# Side-chain swaps in a minibinder against a Hippea CHAD domain-containing protein

Target, a CHAD domain-containing protein from Hippea (possibly a single domain): MALEIERRYLLLPLRVEYFLKMFGMNFEKYEIVQSYLLRDGKLGRIRKLNDKYFLTIKKGEGLVREEYEDEITEDIYKNILNSSDDVKTLYKTRYVVNIDSYDYEFDEFEDKLKGLVLLEVEFKNEKEALNFNLNNSLKNVIVKEVTDDRRFDNSNLAISQTLPYL

Starting binder, 69 residues: EREKLRKEIYEKYKKFLKSLLKKFAKNSDDPKERAEKLLDAVKDLFPEDSEDFEKVKKYAKEIIDFFKS

In silico complex, binder last:
Amino acid sequence: MALEIERRYLLLPLRVEYFLKMFGMNFEKYEIVQSYLLRDGKLGRIRKLNDKYFLTIKKGEGLVREEYEDEITEDIYKNILNSSDDVKTLYKTRYVVNIDSYDYEFDEFEDKLKGLVLLEVEFKNEKEALNFNLNNSLKNVIVKEVTDDRRFDNSNLAISQTLPYL
Amino acid sequence: EREKLRKEIYEKYKKFLKSLLKKFAKNSDDPKERAEKLLDAVKDLFPEDSEDFEKVKKYAKEIIDFFKS
């Protein structure tokens, strides 16, 4: 079990790849299909990330969360989906840009959540997270920090299937 | 609070478009050319079928019309 420490920001509904190219930022691109399973008070997640598959159990919300994650096979991924009754799925493309030694993760949501763009930055510890200053070049496209706004938690987005401001 | 968040998004759109116009001004003294570059950037950056895109597109056109006068 590990702690996940992150801050989250709501961005303008940009086509992220075009934005990053326009501002000369290099990125890695990941296609994500993310499904949530609620069982016995614990929120489970299975994720397809390009050609790899993961099972994650998270507990908590906001800046710091408890996390256990393992890579699984495609067969296990499919079996979990087929054996589960109440699965909520979201689709997003993640662009990862390294700026000032931090990985900035731009999530461009798709399907029913199209138009939502979130930026997440992960931290080694809570002190770094609390002292973090966002890169100034991004301030013009960031609407607000939504770290503590549960409407923007991926699990809640997967359940609602609607943009929080529409 | 939905209305408050929508207003914050719209105000941020306006600020972002102004910043793009300043960026393009460094490379051109022609107001019409700068306005055309702004419209092209809006088309590239924002999904055509979004309600937010239509507001941004309308605002970009108002800027273009202002500079053509």

The target site comprised strand residues L10, V143 and K144, loop segments 12–15, 140–142 and 164–166, and helical residues Y18, F19, M22, F23 and F152. The binder met it mainly through helix 1, the end of helix 2 and the following loop. All structures and binding effects were computed, not measured, and may be mistaken.

Each candidate was built on the best design so far and compared with it. Residues belong to the binder unless assigned to the target.

## Helix 1 and the loop after helix 2

The candidate carrying K12→F, F46→Q and E48→Y was predicted to be severely damaged. K12 had hydrogen-bonded to the backbone of target K139 and I142, which a phenylalanine side chain cannot do, and F46 had rested on target P13 and L14. No reliable complex emerged, so blame could not be apportioned.

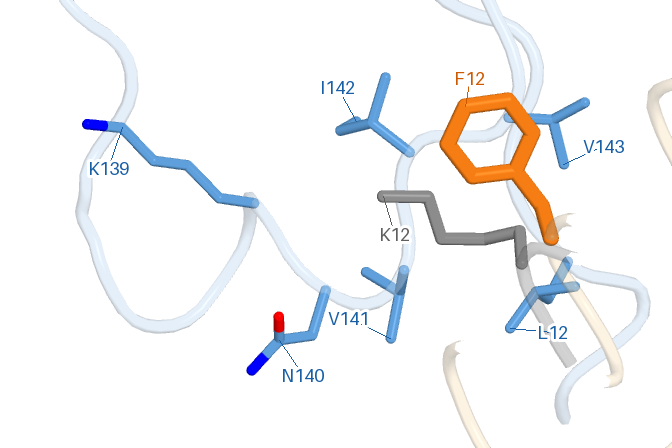
K12→F near target L12 and K139–V143, with the old side chain gray, the new one orange and target residues blue, as in all close-ups. The close-ups each come from a single predicted structure, whose polar contacts are dashed; some don't hold up in repeat predictions, and the text doesn't count them.

L5→M, F16→V and L20→M together underperformed badly in silico, leaving the binder's placement uncertain. L5 had lain against target L10, F152 and Y165, and F16 against target L12, F19, F23 and V141. The much smaller valine may have left that hydrophobic patch underfilled.

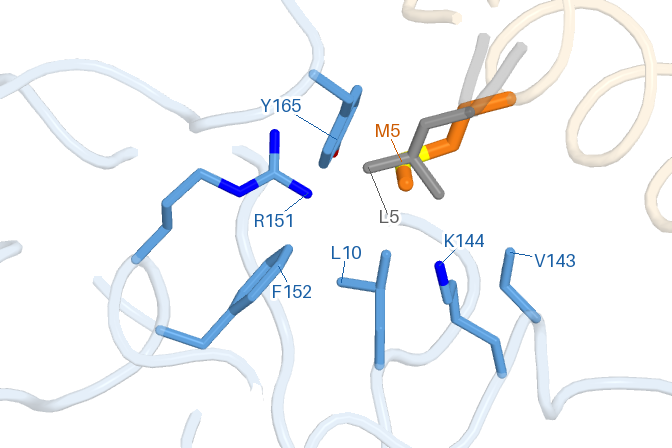
L5→M beside target L10, F152 and Y165.

Combining R2→Y, L20→I and F46→W was inferior by the score. The original residues had contacted target Y165 and L166, target F23, and target P13 and L14, respectively. Tryptophan may have been too bulky, but the modelled complex was too uncertain to tell.

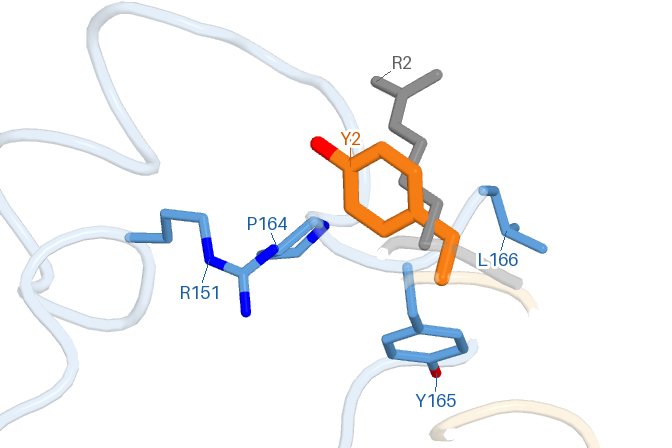
R2→Y beside target P164, Y165 and L166.

E8→L with K12→Q was predicted to be advantageous, and both swaps were carried forward. L8 gave up a salt bridge to target K144 and only grazed the surface. Q12 kept most of the lysine's packing and hydrogen-bonded to the backbone of target N140. A neutral amide plausibly suited this partly hydrophobic, backbone-lined loop, although neither swap was tested alone.

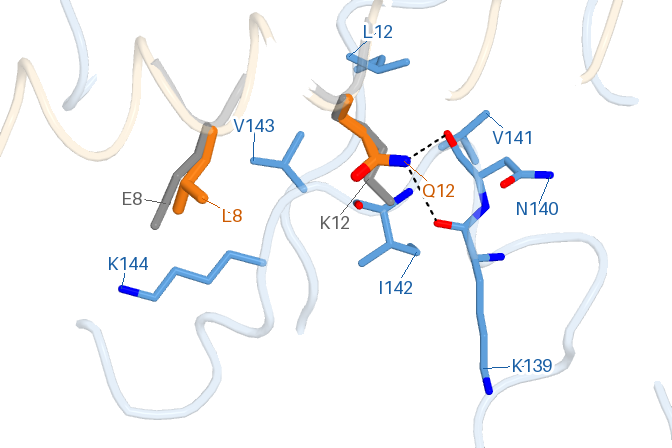
K12→Q and E8→L against target L12 and K139–K144.

R2→S, R6→Q and P47→A were predicted to be tolerated, with no gain, and were not kept. S2 lost the arginine's hydrogen bond to target L166 but touched target Y165, whose backbone bonded to Q6. A47 loosened the contact with target R15. These peripheral contacts appeared exchangeable.

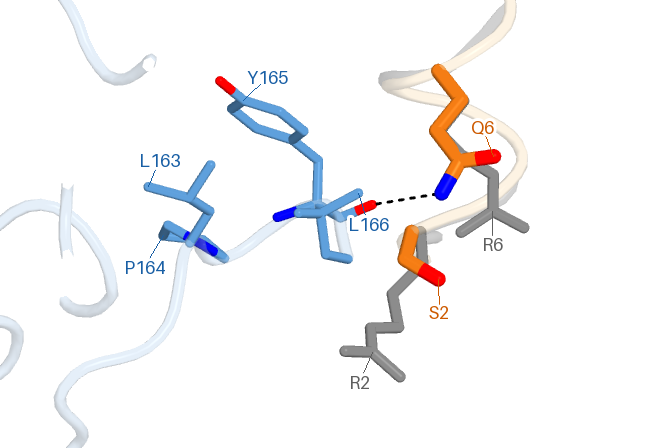
R2→S and R6→Q along target L163–L166.

## The end of helix 2 and its neighbours

A candidate with K43→E, F46→Y and P47→T underperformed in silico. Y46 still covered target P13 and L14, and position 43 remained marginal, but T47 lost the proline's packing on target R15. A more flexible loop, or a hydroxyl in nonpolar surroundings, could have been the cost.

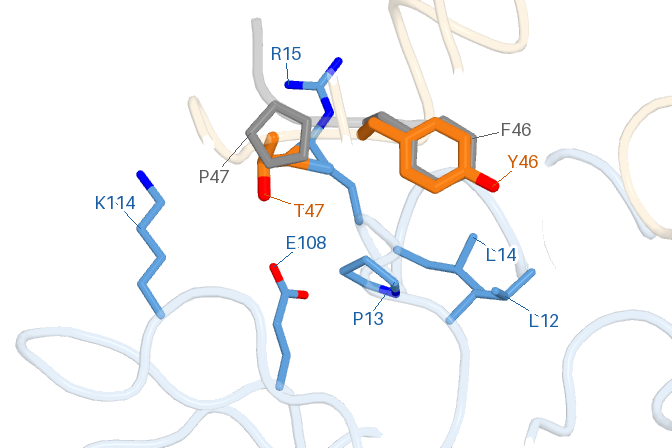
F46→Y and P47→T near target P13, L14 and R15.

Pairing A25→Q with L45→F was predicted to be damaging. Position 25 stayed off the interface. F45 retained the leucine's contacts with target R15, Y18, F19 and M22 and also touched target L14. Meanwhile F16 lost target F23 and P47 lost target R15, suggesting that the ring was accommodated at its neighbours' expense here.

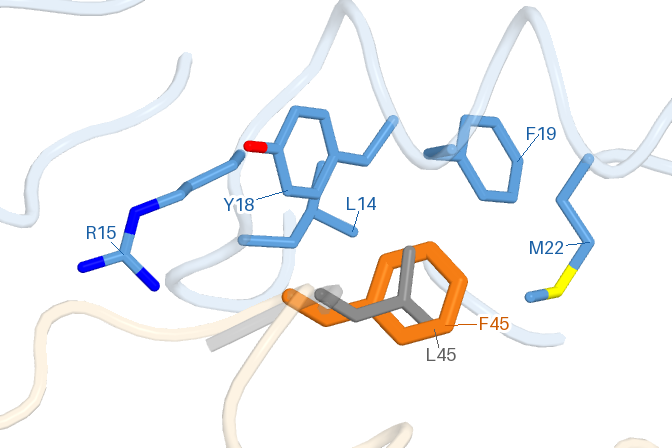
L45→F among target L14, Y18, F19 and M22.

L45→N plus P47→D was inferior by the score. N45 gained a hydrogen bond to the backbone of target F19, and D47 a salt bridge to target K114. These apparently did not repay the lost packing on target Y18, F19, M22 and R15.

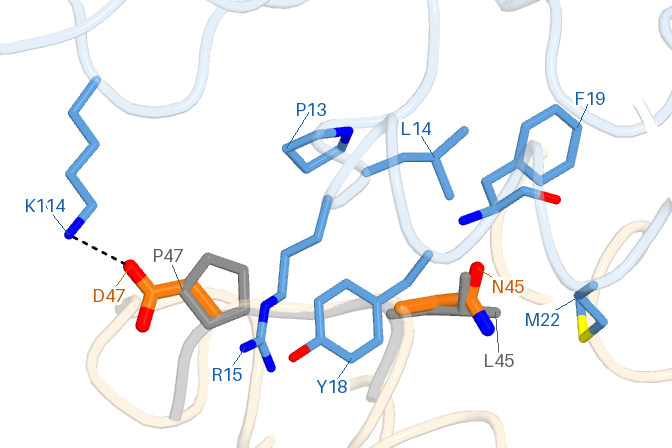
L45→N and P47→D near target R15, Y18, F19, M22 and K114.

With L45→F, E51→R and E54→Q, the candidate outperformed the best design so far in silico and replaced it. F45 now reached target F23, which F16 relinquished, as well as target Y18, F19 and M22. R51 made a new contact with target L166, while Q54 had no steady partner. Because F45 had also appeared in a poorer candidate, its value probably depended on the accompanying swaps.

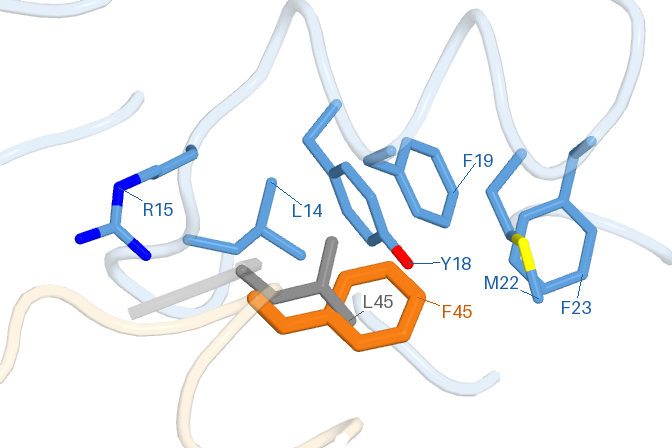
L45→F beside target Y18, F19, M22 and F23.

## Helix 1 and the flanking loop contacts

I9→V, S19→A and R51→E were jointly predicted to be highly damaging, and no dependable binding arrangement was found. I9 had packed against target L10, V143 and Y165, S19 against target N140, and R51 against target L166. Shortening two side chains and reversing the charge of the third may have weakened several supports at once.

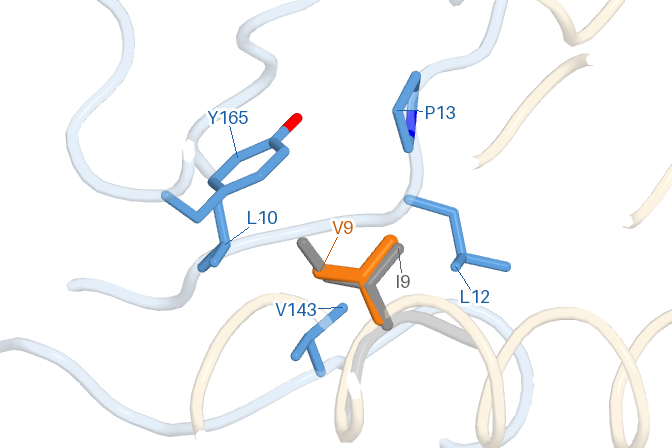
I9→V near target L10, V143 and Y165.

The combination R2→S, R6→Q and S19→A underperformed in silico. S2 and Q6 both contacted target Y165, but the hold of R2 on target L166 was lost, and A19 scarcely reached target N140. The first two swaps had been tolerated earlier, which cast suspicion on A19, although the background had also changed.

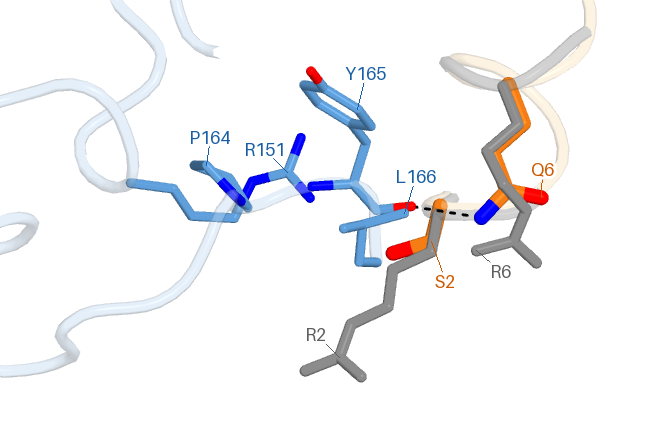
R2→S and R6→Q near target P164, Y165 and L166.

S19→I, F46→L and R51→L proved far inferior by the score. I19 still met target N140, but L46 withdrew from target P13 and L14, and L51 lost target L166. Q12 also shed its packing on target N140 and V141 and its bond to target K139. New contacts from F16 to target F19 and F23 apparently could not compensate.

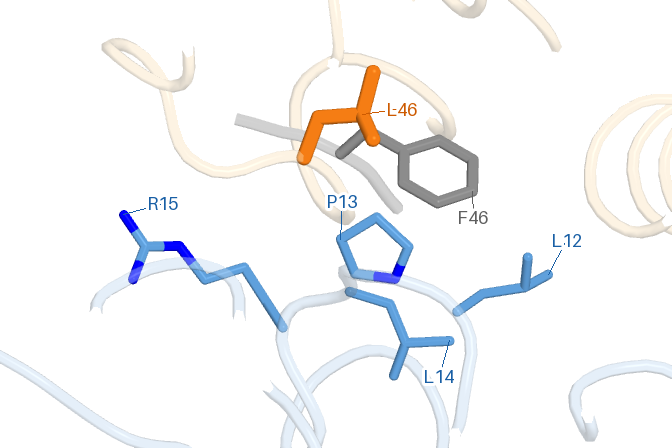
F46→L beside target P13, L14 and R15.

R2→I with Q12→R was predicted to be strongly damaging and yielded no trustworthy complex. Isoleucine removed the side chain that had hydrogen-bonded to target L166. Since serine had once been tolerated there, the likelier problem was fitting a large, charged arginine where Q12 had bonded to the backbone of target K139 and N140.

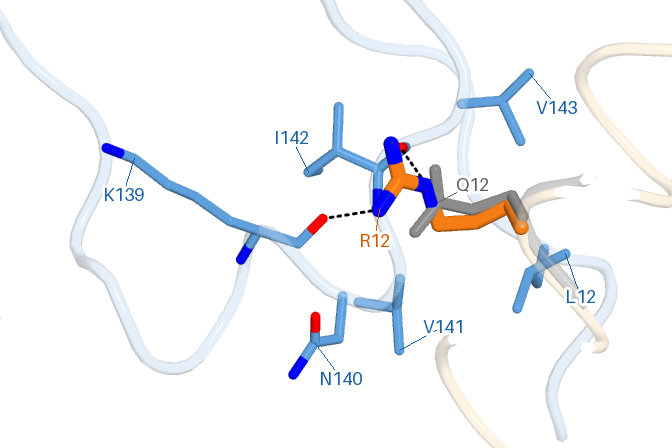
Q12→R against target L12 and K139–V143.

A candidate bearing R6→D, Q12→M and F16→Y fell far behind in silico, with its position on the target unresolved. Neither aspartate nor methionine could donate the side-chain hydrogen bonds that R6 and Q12 had made to the target backbone. Tyrosine also added a hydroxyl where F16 had met target L12 and V141. Any of these could have contributed.

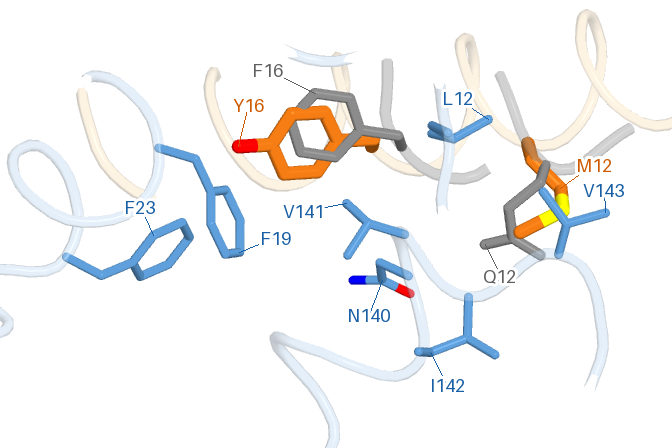
Q12→M and F16→Y near target L12 and N140–V143.

## The hydrophobic patches and the positions behind them

L5→F, F45→H and E48→S were markedly inferior by the score and gave no credible binding geometry. A ring at position 5 may have crowded target F152 and Y165, while histidine was probably too polar for target Y18, F19, M22 and F23. E48 had only brushed target R15.

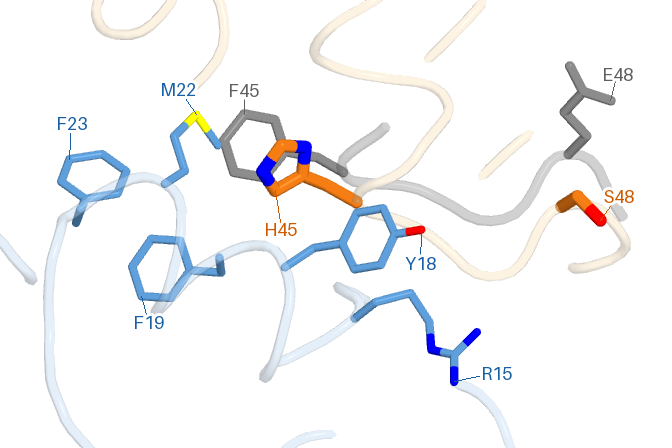
F45→H and E48→S near target R15, Y18, F19, M22 and F23.

A25→Q, V56→I and F67→A were predicted to be advantageous and were kept. None of these positions contacted the target steadily before or after, so the contacts did not explain the gain. Altered packing among the binder's own helices was one possibility.

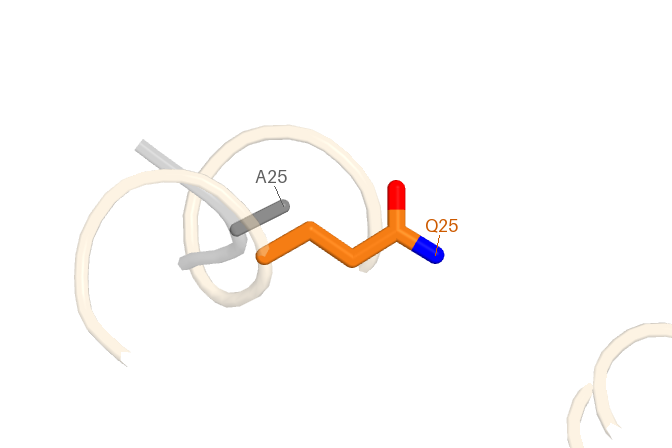
A25→Q, with no target residue close enough to be drawn.

## The interface as a whole

That candidate was the overall best, far superior to the start by the score, with a confidently modelled interface. It carried E8→L, K12→Q, A25→Q, L45→F, E51→R, E54→Q, V56→I and F67→A.

Final binder: EREKLRKLIYEQYKKFLKSLLKKFQKNSDDPKERAEKLLDAVKDFFPEDSRDFQKIKKYAKEIIDFAKS

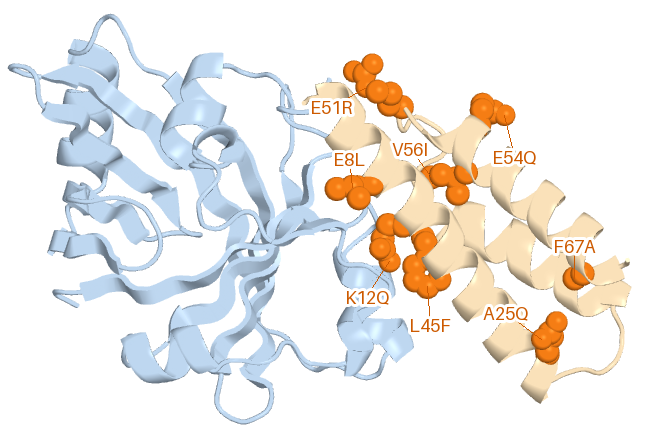
The final complex, with the target pale blue, the binder pale orange and side chains that differ from the start as orange spheres.

Since swaps came in groups, the preferences at single positions remained inferences. The predictions favored hydrophobic packing along helix 1: L5 and I9 on target L10 and Y165, Y13 on target L12 and P13, and F16 on target L12 and V141. Between them they favored a neutral hydrogen-bond donor, Q12, facing the backbone of target K139 and N140, with S19 nearby.

Around the end of helix 2, they favored a large nonpolar residue at 45 against target Y18, F19, M22 and F23, phenylalanine at 46 on target P13 and L14, and proline at 47 beside target R15. At the rim, D49 paired with target K114 and R51 reached target L166. The predictions argued against polar residues at 45, replacing F16 or F46, aromatic, sulfur-bearing or arginine side chains at 12, and trading hydrophobic packing for extra polar bonds.